# Fitting a nanobody to a bacterial globin

A tryptophan on one of this globin's helices is the landmark of its binding site, with methionines and other aromatic residues for company and an arginine-rich loop nearby. The target is a globin from the Terrabacteria group, possibly one domain of a larger protein, and the binder is a 117-residue nanobody. Nothing here was measured: the structures were computed, and each change in binding reflects how a structure prediction model rated that variant's interface.

Target sequence: MEQTLYDQVGGEPFFEKLVAAFYVAIEQDELLRPMYPEDLEDSKRTMVLFLSQYWGGPTTYMQERGHPRLRMRHAPFRITKMARDHWMIAMSSALESVRSELTVDQFEEMTAYFEMAAHQMRNV

Starting nanobody: QVQLQESGGGLVQAGGSLRLSCKASGITLRFADVTWYRQAPGKERELVALILPDGGTNTVDSVKGRFTISRDNVQNTVYLEMNNLKPEDTAVYYCNADLIFFGLEYWGQGTQVTVSS

This is the structural model for those sequences.
């Protein structure tokens, strides 16, 4: 009998805390902030739903993606090495802020996922 | 420069098939939400199908069973296989890649699909 990581870390409230802390760091980062929309609430919710589903939670993200997004942003920005590095600093800060809610193995798994994702999203 | 390049559109008779391709350069599609949209003249753009980084897919009811979305991470390409095409499928089809973690979204230029009766 095996719980998903989503259940183990406390479900959606955990991801809400993580994402909130992440976006606080984004708002303060002069390199990253311009890449994101002016209103971050939709971005935060989207990320909470995606991460929840990715780690075994509800499929709300997929259900809502079945409808056109009302807010679309033209994306002229490249994802540079510097942007990726700043992104990982922001995410690492967010993970540290919730570290007491994670076992060592859970912390390492989540860190490795975000490092891999950020690394793979670099412009080639 | 980041680019999404659609191809595979064209003129086809009703009942026929086409496969659209969306090839990316400058980003990898493995960690993007990739969505096919379509827009007929004078109509609003509508979502057709999407594929998520975890491989999950969804298609809208009007094309369910006829259209299939897939991704080839080695080719950095997303496909839309369209079968049993109908005149109402006539539209410009656009590929969209959404990098949720960076708040960035990219669009292709579109490829025309015309289904004659």
């Amino acid at each position: 009998m095996e719980q998903t990581l989503y259940d183990q870390v406390g479900g959606e409230p955990f991801f809400e805390k993580l994402v909130a802390a992440f976006y606080v760091a984004i708002e303060q980062d002069e390199l990253l902030r311009p890449m994101y929309p002016e209103d971050l609430e939709d971005s935060k919710r989207t990320m909470v739903l995606f991460l929840s589903q990715y780690w075994g939670g509800p499929t709300t993200y997929m259900q809502e993606r079945g409808h056109p997004r009302l807010r679309m942003r033209h994306a002229p920005f490249r994802i540079t090495k510097m942007a990726r590095d700043h992104w990982m600093i922001a995410m690492s800060s967010a993970l540290e802020s919730v570290r007491s809610e994670l076992t060592v193995d859970q912390f390492e798994e989540m860190t490795a996922y975000f490092e891999m994702a950020a690394h793979q999203m670099r412009n080639v | 420069q980041v680019q999404l390049q659609e191809s595979g559109g064209g003129l086809v008779q009703a009942g026929g098939s086409l496969r659209l391709s969306c090839k990316a350069s400058g980003i990898t599609l493995r960690f993007a939400d990739v969505t096919w949209y379509r827009q007929a003249p004078g109509k609003e753009r509508e979502l057709v199908a999407l594929i998520l980084p975890d491989g999950g897919t969804n298609t809208v009811d009007s094309v369910k069973g006829r259209f299939t979305i897939s991704r080839d991470n080695v080719q950095n390409t997303v496909y839309l296989e369209m079968n049993n095409l109908k005149p109402e499928d006539t539209a410009v089809y656009y590929c969209n890649a959404d990098l949720i973690f960076f708040g960035l979204e990219y669009w292709g230029q579109g490829t025309q699909v015309t289904v004659s009766s």

Numbering runs sequentially along each chain, without an antibody numbering scheme. Each variant carried a single edit to the parent, the top-rated design at that point.

## CDR3 near Trp87, and CDR2 near Tyr61

F102L, in the nanobody's CDR3, was predicted to be harmful. Phe102 had nestled against the target's Met35, Ile79, Trp87 and Met121. Leucine kept the first three but fell short of Met121, and the binder's Tyr106 lost its hydrogen bond to the backbone of target Phe77. A smaller side chain probably filled this hydrophobic space less completely.

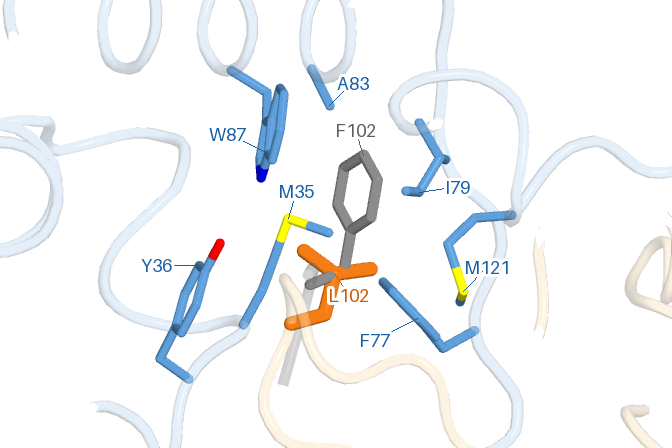
F102L beside target Met35, Ile79, Trp87 and Met121, with the old side chain in gray, the new one in orange and target residues in blue. Each close-up shows one of several predicted models, with close polar atoms joined by dashes; the description keeps to bonds found in a majority of the models.

L52P, in CDR2, was predicted to be harmless. Leu52 had rested on the target's Tyr61 and Met62, while proline touched only Tyr61. Elsewhere, binder Thr28 gained a contact with target Met121, and binder Leu104 lost one with Ile79. With no net gain, the starting design remained the parent.

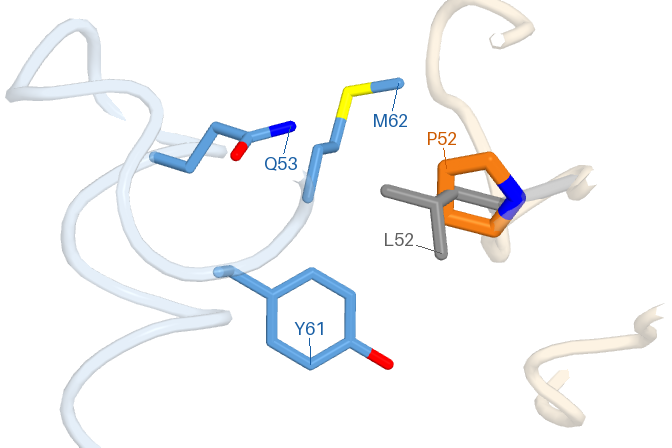
L52P with target Gln53, Tyr61 and Met62.

## Along the CDR3 loop

Predicted affinity decreased with E105D. The binder's Glu105 had leaned on target Met72 and hydrogen-bonded to the backbone of Arg73. Aspartate, one carbon shorter, gave up both for a salt bridge with Arg73. The charge was unchanged, so glutamate's extra reach seems to have been worth more than the new ion pair.

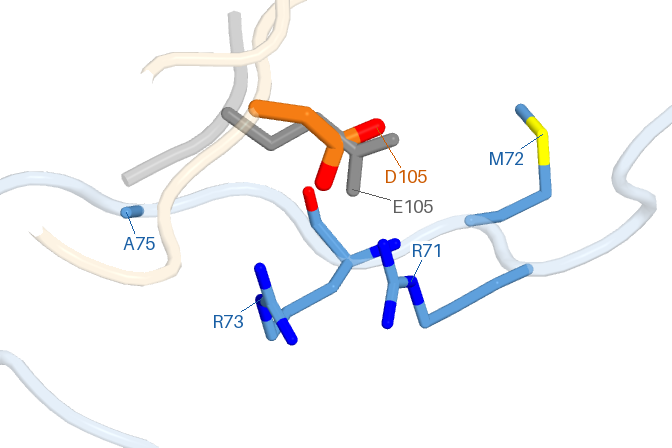
E105D with target Arg71, Met72, Arg73 and Ala75.

G103W was predicted to be very harmful. The binder's Gly103 had only grazed the target's Met35, Tyr36, Pro37 and Arg73. With tryptophan there, the model could not place the nanobody reliably, leaving no new contacts to interpret. The large, rigid ring may simply not have fitted.

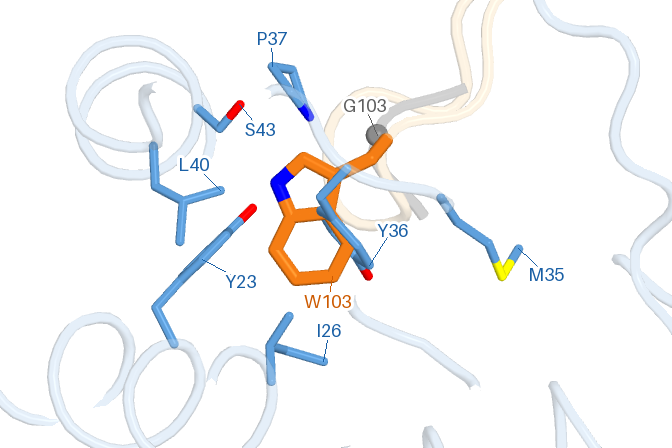
G103W laid onto the parent's pose, with target Met35, Tyr36, Pro37 and Ser43.

## The CDR1 and CDR2 flanks

R30L left predicted affinity essentially unchanged and was not kept. This CDR1 position only brushed target Gln120, whether it held arginine or leucine. Trading a charge for a hydrophobic group probably mattered little so far out on the rim.

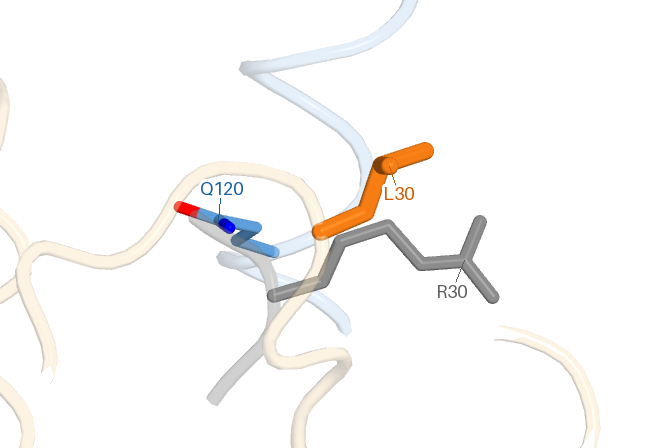
R30L with target Gln120.

L52Y was predicted to be harmful. In place of leucine's contacts with target Tyr61 and Met62, the variant offered no dependable binding arrangement. A broad ring with a polar tip may have been awkward to accommodate against those two side chains.

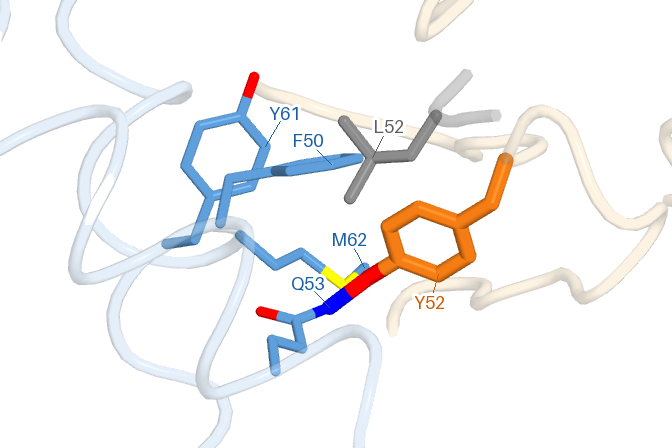
L52Y with target Phe50, Gln53, Tyr61 and Met62.

## The hydrophobic patch around Trp87

With F102K, predicted affinity decreased sharply. Phenylalanine had sat among the target's Met35, Ile79, Trp87 and Met121, but the lysine variant could not be docked with any certainty. Burying a charge is costly without a partner to offset it, and none of those four residues could supply one.

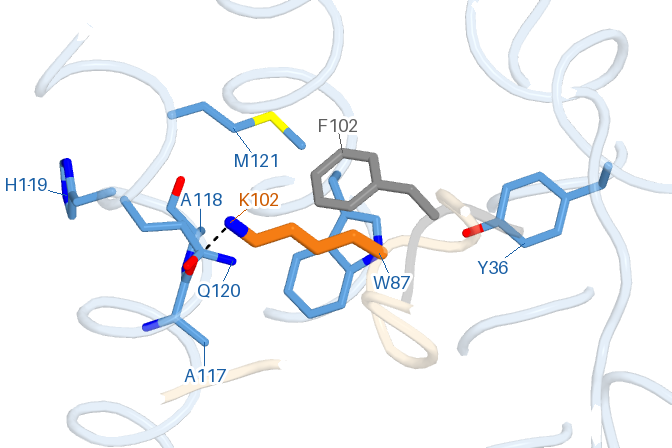
F102K with target Tyr36, Trp87, Ala117 and Met121.

F102G was also predicted to be severely harmful. Glycine removed the ring that had made those four contacts, and the modelled complex again became unreliable. Since this edit added no charge, an empty space, perhaps together with a floppier loop, appeared to be damaging in its own right.

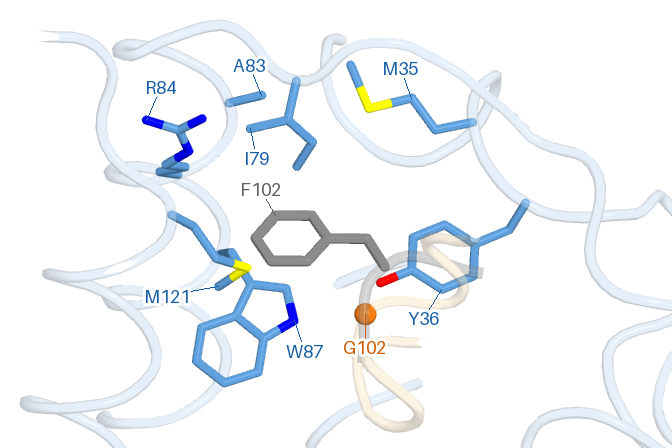
F102G with target Met35, Ile79, Trp87 and Met121.

## The Tyr61 and Met62 surface

L52V came out as harmless in the prediction. Valine, though smaller than leucine, still reached target Tyr61 and Met62. Binder Thr28 and Phe31 picked up contacts with target Gln120 and Tyr113 respectively, while binder Thr35 lost its hydrogen bond to Arg65. These changes may have cancelled out, and the parent stayed.

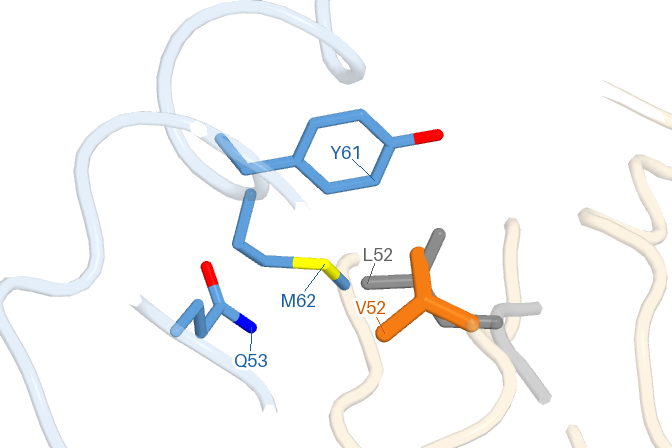
L52V with target Gln53, Tyr61 and Met62.

L52M made no real difference to predicted affinity either. Methionine preserved both of leucine's contacts and extended to target Gln53, without earning a place in the parent. This surface seemed to accept several nonpolar, nonaromatic side chains about equally.

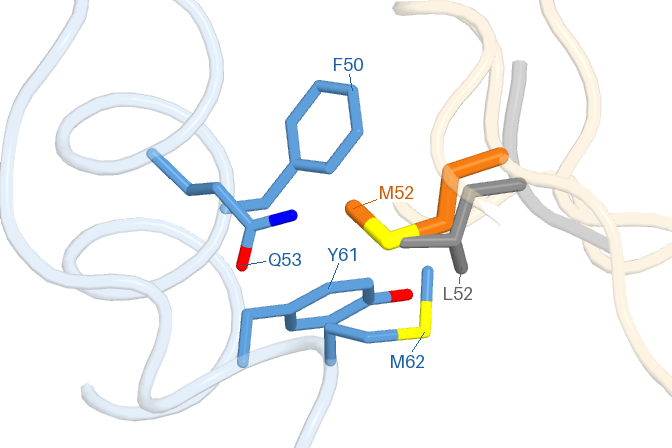
L52M with target Phe50, Gln53, Tyr61 and Met62.

## The loops around Pro37 and Arg69

G103L was predicted to be helpful. Where glycine had made only glancing contact, leucine settled against the target's Tyr36, Pro37 and His74. Binder Thr28, Phe31 and Pro53 also gained contacts with target Gln120, Tyr113 and Tyr54, in that order. Against this, binder Phe102 and Leu104 let go of Met35, and Leu47 lost Gly66.

Set beside the tryptophan result, this suggested a gap with room for a medium-sized hydrophobic group but not a double ring. The G103L variant became the parent.

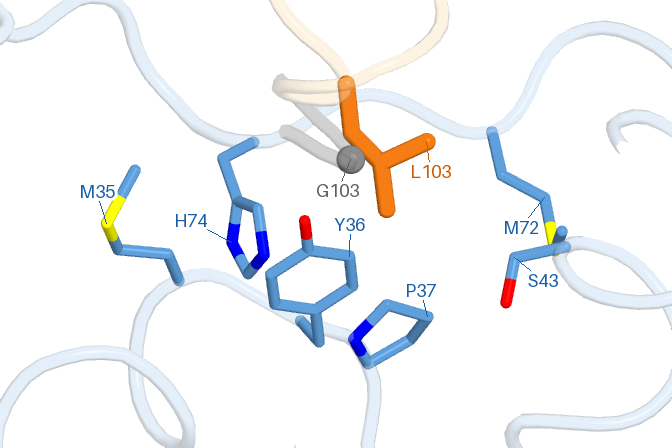
G103L with target Met35, Tyr36, Pro37 and His74.

Predicted affinity increased with D98E, at the base of CDR3. In the current parent, Asp98 had formed salt bridges with the target's Arg71 and Arg73. Glutamate paired with Arg65 and Arg69 instead, and also lay against Arg69 and Met72. As at position 105, the longer acid was favored, plausibly because it could combine polar interactions with close packing. The edit joined G103L in the parent.

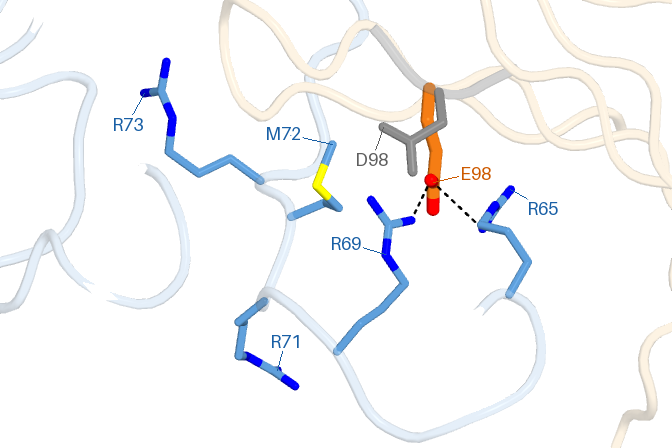
D98E with target Arg65, Arg69, Arg71, Met72 and Arg73.

## The edge at Gln120

T28L, in CDR1, was predicted to be helpful. Thr28 had been linked to target Gln120 by a hydrogen bond between the two backbones, and leucine replaced that link with a packing contact on the same residue. Its larger nonpolar surface may have covered the glutamine better, though so modest a swap does not fully explain the gain. The parent now carried G103L, D98E and T28L.

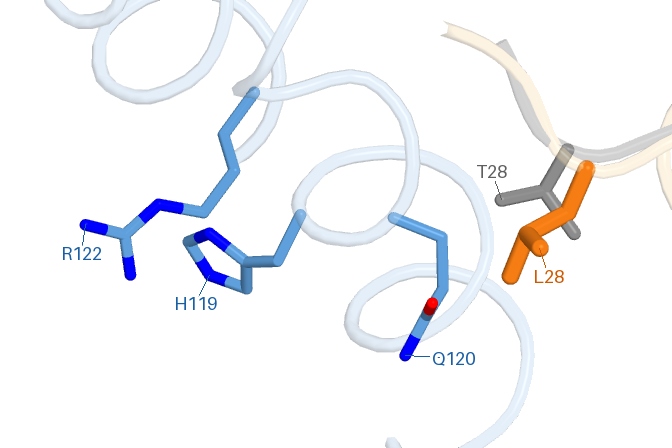
T28L with target His119, Gln120 and Arg122.

## The Trp87 and Tyr61 surfaces revisited

F102R brought a steep decrease in predicted affinity. In this parent, Phe102 had touched the target's Met35, Ile79, Arg84 and Trp87. With arginine, the nanobody moved to a different position, and the new side chain ended up near the similarly charged target Arg73. Binder Ile100 lost its contacts with Phe50 and Tyr61, and binder Phe101 lost its backbone hydrogen bond to Tyr36. As with lysine, the hydrophobic patch apparently could not host a positive charge.

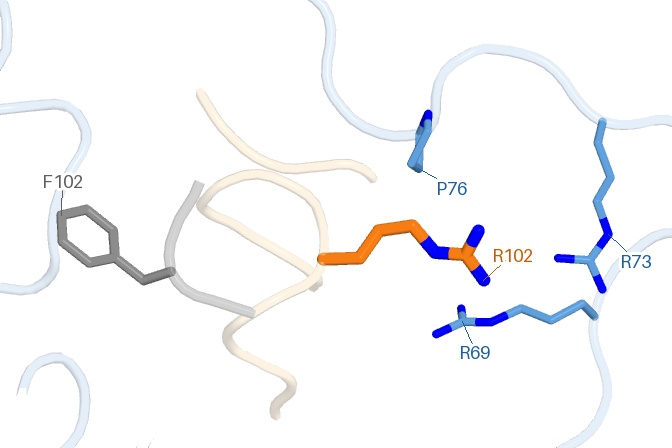
F102R with the old binder laid onto the new pose, showing target Arg69, Arg73 and Pro76.

L52R was predicted to be highly harmful. Leucine had covered target Tyr61 and Met62, whereas arginine left the model without a trustworthy complex. A long, charged side chain probably suited this largely nonpolar surface poorly, and nearby target Arg65 may have repelled it. The parent was retained.

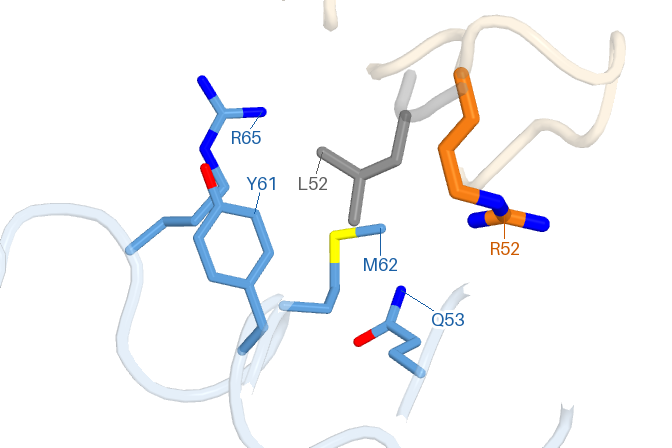
L52R with target Gln53, Tyr61, Met62 and Arg65.

## The complex as a whole

The best design combined T28L, D98E and G103L. Its predicted binding was far stronger than that of the starting nanobody, and its interface was modelled with confidence.

Final nanobody: QVQLQESGGGLVQAGGSLRLSCKASGILLRFADVTWYRQAPGKERELVALILPDGGTNTVDSVKGRFTISRDNVQNTVYLEMNNLKPEDTAVYYCNAELIFFLLEYWGQGTQVTVSS

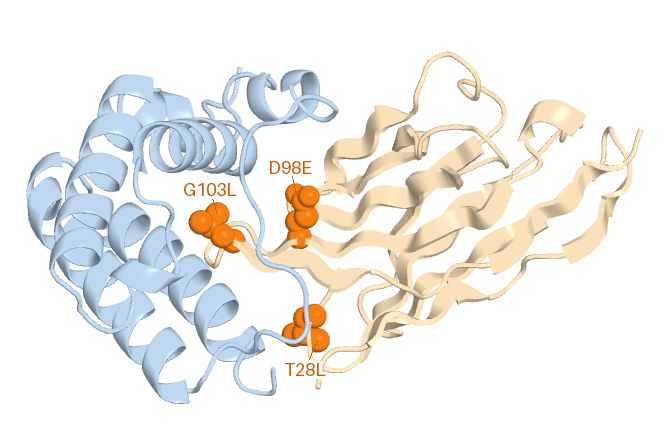
The final complex, with the target in pale blue, the binder in pale orange and the side chains that differ from the start as orange spheres.

## What this globin wants from a binder

The predictions favored a hydrophobic CDR3 tip. Phe101, which was never edited, had the broadest set of contacts, including target Met47, Phe50, Trp87 and Tyr113. Beside it, phenylalanine at position 102 outperformed every replacement tried, while position 103 did best with leucine against target Tyr36 and Pro37.

Along the target's arginine-rich loop, the predictions preferred glutamate to aspartate at both binder positions tested: 98 for salt bridges to Arg65 and Arg69, and 105 for reaching Met72 and the Arg73 backbone. On the flanks, they favored leucine at 28 against target Gln120, accepted leucine, valine, methionine or proline at 52, and were indifferent between arginine and leucine at 30.

The choices predicted to weaken binding, and so worth avoiding, were a positive charge at binder position 52 or 102, a smaller side chain at 102, aspartate at 105, and a bulky aromatic ring at 52 or 103.